The target was NADH-quinone oxidoreductase from a Dehalococcoidia bacterium.

Target sequence: MTRPLSGKELHDYLVQEFGAYLLDYGEESIFIDPQKIEEVCEYLRNSPELKFSFLNSITSVDYVEYFEVVYHITSFSYNTKAVLKVRVYGREEPALPSVCSVWPGANFQEREIFDLMGLSFKGHPNLKRIMLWEGFPGHPHRRDFEDVVKY

Starting antibody Fv, with heavy (HC) and light (LC) chains each numbered sequentially: VH: QVQLQESGPGLVKPSETLSVTCTVSGGSISDDIYYWGWIRQPPGKGLEWIGSIDQFRVTDYNPSLKSRVTISVDTSKNQFSLKLSSVTAADTAVYYCARQFYTLNESTGRPILIGFDHWGQGTLVTVSS VL: DIQMTQSPSTLSASVGDSVTITCRASQSIRKYVAWYQQKPGKAPKLLIYKASTLYSGVPSRFSGSGSGTEFTLTISSLQPDDFATYYCQQYYWVYQTFGQGTKLEIK

Backbone model:
């Protein structure tokens, strides 16, 4: 059985390196400053005591005031899993760093979020639309989306 | 005591695959919590870590070699092996296998893999026509 | 990648001298440094880990120090057996790197 690390355990692992960027934690998750998400993920993957070598999923939720990006990761070496959350503010050009450099499997999932939610991932090697055609107006999974045809 | 012994081809032609095997005695690869690594040293030059594998077969590879490297375990023979594809003369080296030593993190109680405390004798592999 | 840069590349000294070898990391690695001794034709031997902890069986004339980006190996009262090549290594990441080595020669 894969054991979920608590938010407190995650905080305790990360505080020495990332203290100011650990914004909050819940019972089974931790909130990371978006400007440090790539570095935190790199540490979780590459620290010999953590070895989170597998990215299960990246999902995004539109809460209108911000987008929340959720990362589910697993360490097979230690039979543990973790949940990371990032809040991205702004509606016009919301962006955060890509984690493709940490887990190549992030590629498709970041492209899906870009296509459907309009979140940009800085440093993504091929950030283009995959679910909708290139000229599609807007991002249909946003809460403020309107189905409006434009020229 | 844990002992490691490399066996390899001695000579490999350019563009082919280099293969070296480490046989472990005095302990079990599958029952230990140690990690098992490959390090090489070109003649007259320094040490280069190639990669490591743990008992759960999770691998970590040197990023500069990652596209060409495979490390695997054969638990029935108590061996772990290195394959390096598309070799050139620059891959001529003494190839060492080694066990990674660990200690416990005092704050978390988790193992921290450190360095290599047990090494094989090394085997020279020459890449030449 | 975390690069480890050793200095000097070559060091000449006499029996009874004290010498210091320096290793610099390209980023902070806290105390996750190991030091190795290697003699010609032999595998490396672990001397020090966690920047300053002596590995079992290593003579006390070997000592290490440092934290962050700068680390030193000091050998006090050199013995004939100490003339070898010395390597530092970081293990802050799973992707481990060695310094380029320091050859300690008899003067």
């Amino acid at each position: 059985m894969t054991r979920p690390l608590s938010g407190k355990e995650l905080h305790d692992y990360l505080v020495q390196e990332f203290g100011a960027y650990l914004l909050d934690y819940g019972e089974e998750s931790i909130f990371i400053d978006p400007q440090k998400i790539e570095e935190v993920c790199e540490y979780l993957r590459n620290s010999p005591e953590l070895k989170f070598s597998f990215l299960n999923s990246i999902t995004s939720v539109d809460y209108v005031e911000y987008f929340e990006v959720v990362y589910h990761i697993t360490s097979f070496s230690y039979n543990t899993k973790a949940v990371l959350k990032v809040r991205v503010y702004g509606r016009e050009e919301p962006a955060l760093p890509s984690v493709c450099s940490v887990w190549p499997g992030a590629n498709f999932q970041e492209r899906e979020i870009f296509d459907l939610m309009g979140l940009s991932f800085k440093g993504h090697p091929n950030l283009k639309r995959i679910m909708l055609w290139e000229g599609f107006p807007g991002h249909p999974h946003r809460r403020d989306f309107e189905d409006v045809v434009k020229y | 005591q844990v002992q490691l012994q490399e066996s390899g081809p001695g000579l490999v032609k350019p563009s082919e695959t280099l293969s070296v095997t480490c046989t472990v005695s005095g302990g079990s690869i599958s029952d230990d919590i140690y990690y098992w690594g490959w390090i090489r040293q070109p003649p007259g030059k320094g040490l280069e870590w190639i990669g490591s594998i743990d008992q759960f077969r999770v691998t970590d590879y040197n990023p500069s070699l990652k596209s060409r490297v495979t490390i695997s375990v054969d638990t029935s023979k108590n061996q772990f092996s290195l394959k390096l594809s598309s070799v050139t003369a620059a891959d001529t080296a003494v190839y060492y296998c080694a066990r990674q030593f660990y200690t416990l993190n005092e704050s978390t109680g988790r193992p921290i893999l450190i360095g290599f405390d047990h090494w094989g004798q090394g085997t020279l592999v020459t890449v030449s026509s | 990648d975390i690069q480890m840069t050793q200095s000097p590349s070559t060091l000449s000294a006499s029996v009874g001298d004290s010498v210091t070898i320096t290793c610099r990391a390209s980023q902070s690695i806290r105390k996750y440094v190991a030091w190795y001794q290697q003699k010609p034709g032999k595998a490396p031997k672990l001397l020090i880990y966690k920047a300053s902890t002596l590995y079992s069986g290593v003579p006390s004339r070997f000592s290490g120090s440092g934290s962050g980006t700068e680390f030193t190996l000091t050998i006090s009262s050199l013995q004939p057996d100490d003339f070898a090549t010395y390597y530092c290594q970081q293990y802050y990441w799973v992707y481990q790197t060695f310094g380029q080595g320091t050859k300690l020669e008899i003067k």

Every structure and outcome described here came from computational prediction, and none was measured in the laboratory.

## Step 1: HC Asp54 and Phe56

Together, HC Asp54→Gln and HC Phe56→Asn reduced predicted binding relative to the starting design, which remained the reference (the best design so far). Asp54 had formed a salt bridge with target Lys51 and a hydrogen bond to target Ser77, while Phe56 rested against that serine. The variant could not be placed reliably on the target. Losing the charge, the aromatic ring or both may have been responsible.

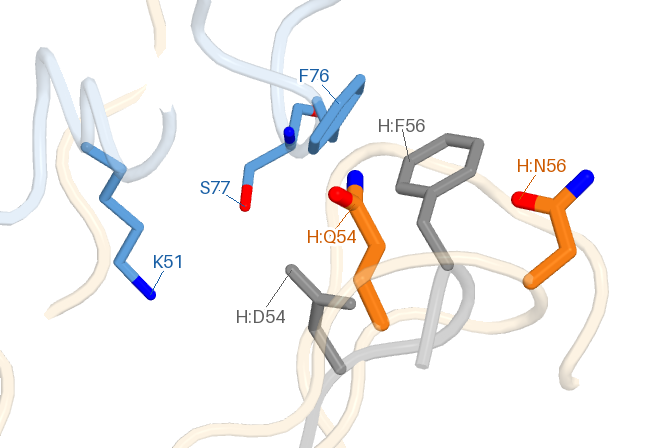
HC Asp54→Gln and Phe56→Asn near target Lys51, Phe76 and Ser77, with old side chains gray, new ones orange and target residues blue. The close-ups each come from a single predicted structure, whose polar contacts are dashed; the discussion ignores those that don't recur across predictions.

## Step 2: HC Asp32

HC Asp32→Phe left predicted binding essentially unchanged and was not kept. Neither side chain at this CDR-H1 position made a consistent contact with the target. HC Phe56 gained packing against target Phe76, without evident benefit.

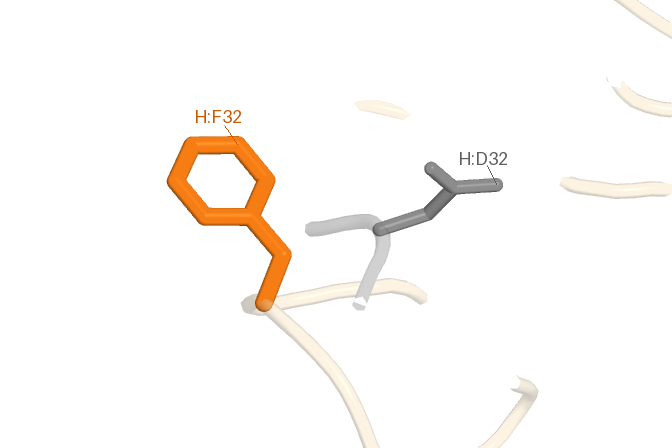
HC Asp32→Phe, with no target residue close enough to draw.

## Step 3: LC Tyr91

LC Tyr91→Gln was expected to enhance affinity greatly, and the variant became the reference. Both residues at this CDR-L3 position only grazed target Pro48, so direct contact did not explain the gain. Elsewhere, LC Lys50 formed a salt bridge with target Glu49, and HC Phe56 packed against target Phe76. Removing the bulky ring may have let nearby loops settle more favorably.

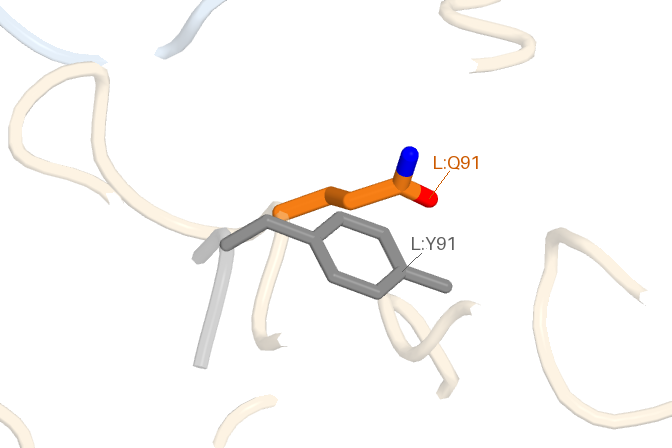
LC Tyr91→Gln, with no target residue within drawing range.

## Step 4: HC Tyr35

With HC Tyr35→Trp, predicted binding stayed about the same, and the reference stood. The CDR-H1 tyrosine had lain against target Lys51, and the larger tryptophan also reached target Pro48 and Tyr78. Target Glu49 gained packing from HC Pro111 but lost its salt bridge to LC Lys50, so the changes may have offset one another.

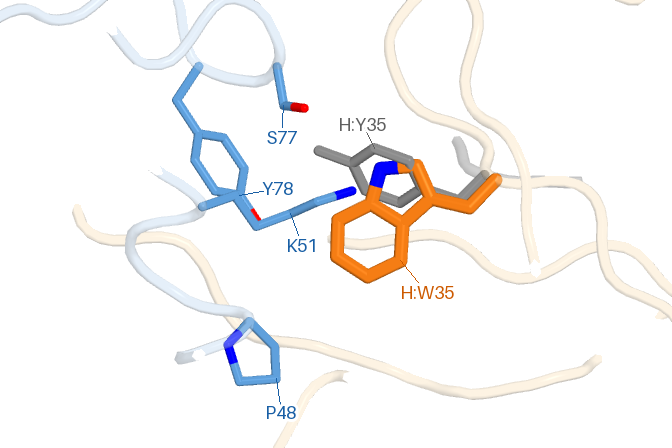
HC Tyr35→Trp beside target Pro48, Lys51, Ser77 and Tyr78.

## Step 5: HC Asp54

HC Asp54→His sharply reduced predicted binding and was discarded. In the reference, this CDR-H2 aspartate hydrogen-bonded to target Ser77; with histidine, no dependable model of the complex emerged. Read alongside step 1, this suggested that the site favored a short, negatively charged side chain, which neither glutamine nor histidine supplied.

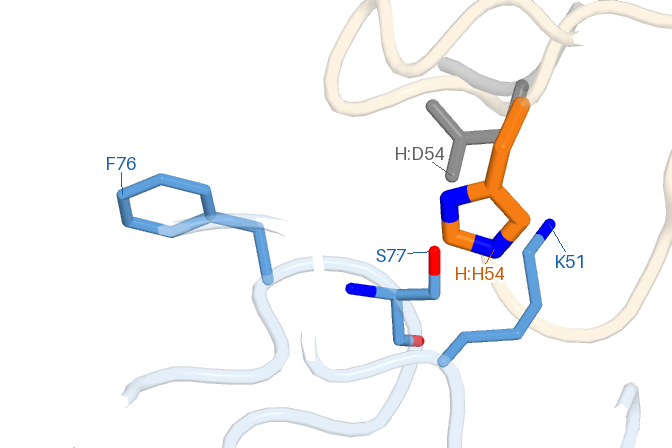
HC Asp54→His overlaid on the earlier design's pose, near target Lys51, Phe76 and Ser77.

## Step 6: HC Tyr35 again

Predicted binding improved with HC Tyr35→Asp, which was carried into the new reference. Packing against target Lys51 gave way to a salt bridge, and HC Tyr102 gained a hydrogen bond to the same lysine, although LC Tyr32 lost its hydrogen bond to target Glu49. Complementing the lysine's positive charge apparently mattered more than the extra surface tryptophan had offered.

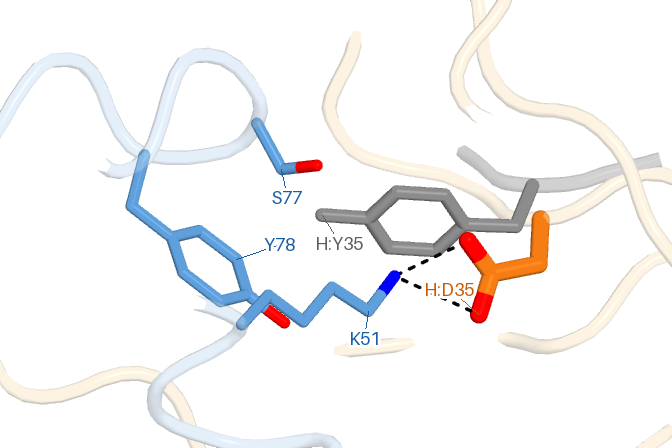
HC Tyr35→Asp with target Lys51, Ser77 and Tyr78.

## Step 7: HC Arg110 and LC Trp93

Combining HC Arg110→Ile with LC Trp93→Thr made no appreciable difference to predicted binding, so the pair was set aside. In CDR-H3, isoleucine packed against target Tyr13 as arginine had. In CDR-L3, tryptophan had covered target Glu42, Tyr43 and Asn46, whereas threonine reached only Asn46.

HC Asp54 gained a salt bridge to target Lys51 as HC Tyr102 lost its hydrogen bond there, and HC Thr108 gained a backbone hydrogen bond with target Arg3. The result could have reflected either neutral edits or opposing effects.

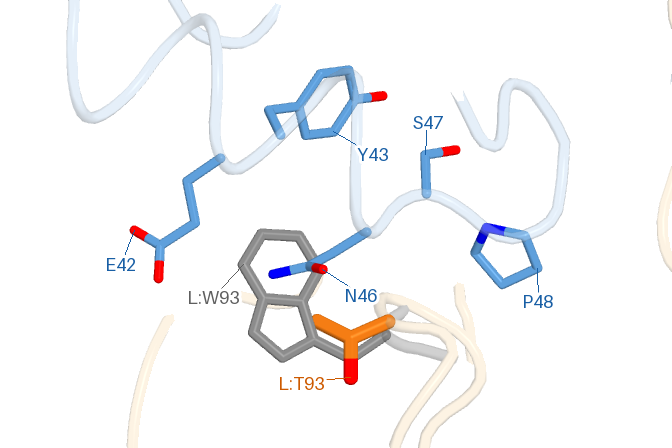
LC Trp93→Thr near target Glu42, Tyr43 and Asn46.

## Step 8: HC Arg110

On its own, HC Arg110→Ile was expected to reduce affinity, and arginine stayed. Packing against target Tyr13 persisted and LC Tyr32 regained its hydrogen bond to target Glu49, so the contacts did not account for the decline. Longer-range attraction between arginine and target Glu9 and Asp12 was one possible explanation. The comparison with step 7 implied that LC Thr93 had compensated for this edit.

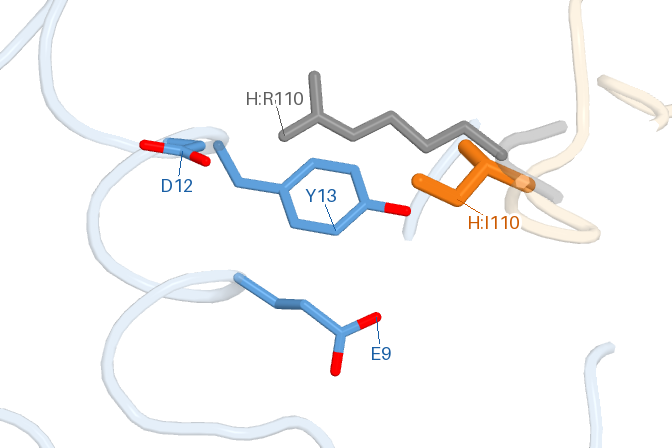
HC Arg110→Ile beside target Glu9, Asp12 and Tyr13.

## Step 9: LC Arg30 and Val94

LC Arg30→Tyr and LC Val94→Tyr jointly lowered predicted binding and were dropped. In CDR-L1, Arg30 had packed against target Gln16 and formed a salt bridge with target Glu17; tyrosine instead lay against target Glu17, Phe18 and Tyr43. In CDR-L3, Val94 had contacted target Asn46 and Pro48, sharing a backbone-to-backbone hydrogen bond with Asn46. Its replacement merely brushed target Arg45 and Asn46.

Farther away, HC Asp54, Phe56 and Asp60 lost their respective contacts with target Ser77, Phe76 and Arg45. New contacts from HC Pro111 to target Glu49 and from LC Tyr32 to target Tyr43 did not make up the difference. The added rings may have shifted the whole binder, but neither edit was tested alone.

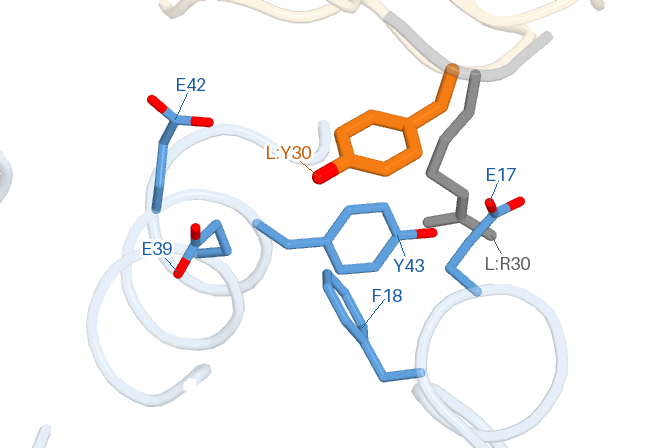
LC Arg30→Tyr near target Glu17, Phe18 and Tyr43, with the old binder overlaid on the new pose.

## Step 10: HC Tyr102

Predicted binding held steady after HC Tyr102→Phe, and the reference was retained. Without its hydroxyl, this CDR-H3 ring still packed against target Pro48 but lost the hydrogen bond to target Lys51 and the contact with target Tyr78. Those interactions were perhaps dispensable, or balanced by a new salt bridge between HC Arg110 and target Asp12.

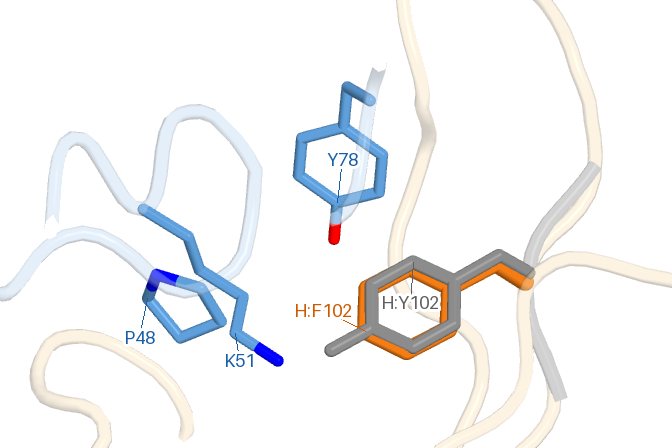
HC Tyr102→Phe with target Pro48, Lys51 and Tyr78.

## Step 11: HC Ile33

HC Ile33→Leu had little effect on predicted binding and was not adopted. Neither of these similarly sized hydrophobic residues engaged the target steadily from this CDR-H1 position.

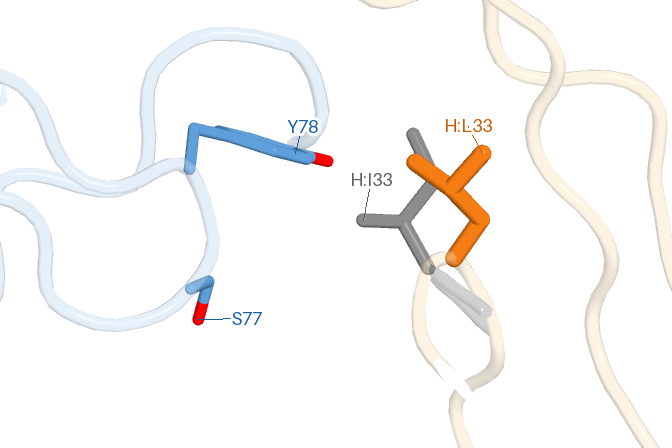
HC Ile33→Leu near target Ser77 and Tyr78.

## Step 12: LC Tyr32

After LC Tyr32→Lys, expected affinity was much as before, so tyrosine remained. The CDR-L1 ring had only skimmed target Tyr43 and Glu49. Lysine formed a salt bridge with that glutamate, but LC Lys50 lost its own, suggesting that the edit had simply exchanged one partner for another.

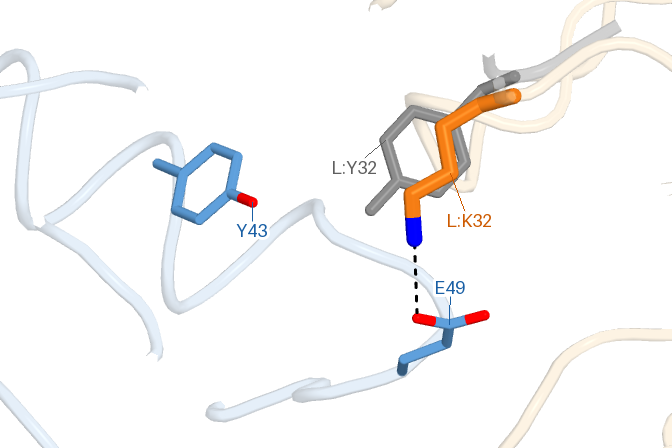
LC Tyr32→Lys beside target Tyr43 and Glu49.

## Step 13: LC Tyr92

LC Tyr92→Val was expected to reduce affinity and was rejected. The CDR-L3 tyrosine had hydrogen-bonded to target Glu17 and packed against both it and target Tyr43. Valine made only glancing contact with target Asn46, Ser47 and Pro48, probably lacking the reach and the hydroxyl this site favored. LC Trp93 also lost contact with target Glu42, while LC Arg30 gained a hydrogen bond to target Gln16.

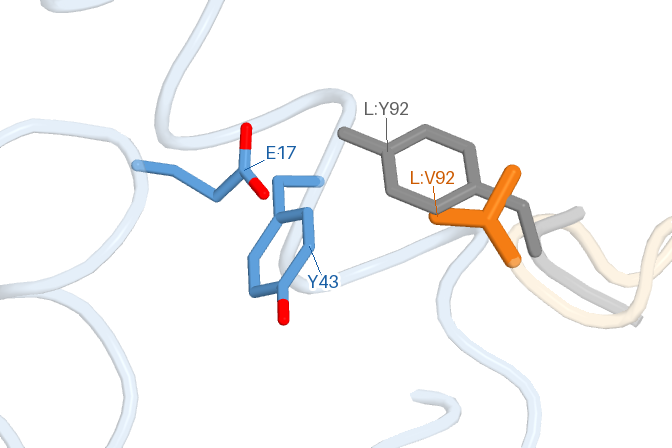
LC Tyr92→Val with target Glu17 and Tyr43.

## Step 14: HC Phe56 and LC Trp93

Pairing HC Phe56→Ala with LC Trp93→Thr improved predicted binding, and both edits entered the reference. In CDR-H2, alanine kept contact with target Phe76 but gave up target Ser77. Threonine again retained target Asn46 while releasing Glu42 and Tyr43.

HC Asp54 gained a salt bridge with target Lys51, and HC Gln55 hydrogen-bonded to the backbone of target Ser77. Hydrogen bonds from HC Tyr102 to target Lys51 and from LC Tyr95 to target Asn46 disappeared. Smaller side chains may have let CDR-H2 seat better. Steps 7 and 8 pointed to a benefit from Thr93, but the contribution of Ala56 was never isolated.

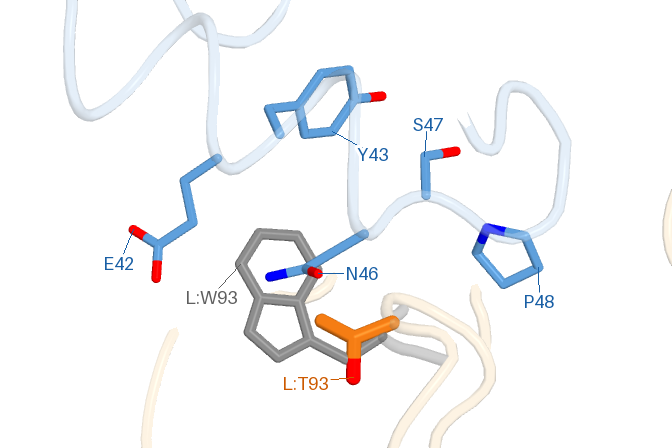
LC Trp93→Thr beside target Glu42, Tyr43, Asn46, Ser47 and Pro48.

## The final design and its lessons

The best design overall carried HC Tyr35→Asp, HC Phe56→Ala, LC Tyr91→Gln and LC Trp93→Thr, and its predicted binding was greatly improved over the start.

Final sequence: VH: QVQLQESGPGLVKPSETLSVTCTVSGGSISDDIYDWGWIRQPPGKGLEWIGSIDQARVTDYNPSLKSRVTISVDTSKNQFSLKLSSVTAADTAVYYCARQFYTLNESTGRPILIGFDHWGQGTLVTVSS VL: DIQMTQSPSTLSASVGDSVTITCRASQSIRKYVAWYQQKPGKAPKLLIYKASTLYSGVPSRFSGSGSGTEFTLTISSLQPDDFATYYCQQQYTVYQTFGQGTKLEIK

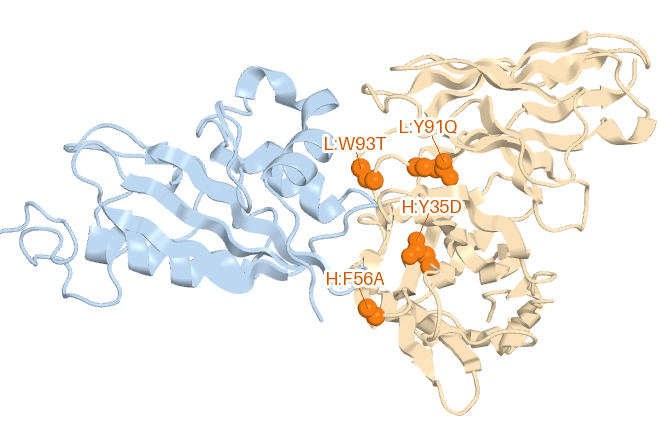
The final complex, with the target pale blue, the binder pale orange and side chains that differ from the start as orange spheres.

The predictions favored short acidic side chains at HC 35 and 54, around target Lys51 and Ser77. Charge pairing continued in the confidently modelled final interface, with HC Asp60 meeting target Arg45 and LC Lys50 meeting target Glu49, although neither position was edited. Tyrosine was preferred to valine at LC 92, against target Glu17 and Tyr43, and arginine to isoleucine at HC 110, against target Tyr13.

Along target Asn46 to Pro48, the predictions favored modest bulk: glutamine at LC 91, probably threonine at LC 93, and valine at LC 94 with its backbone hydrogen bond intact. They argued against replacing HC Asp54 or placing tyrosines at LC 30 and 94 together. Enlarging the ring at HC 35, offering target Glu49 another lysine and editing the peripheral HC 32 and 33 brought no predicted gain.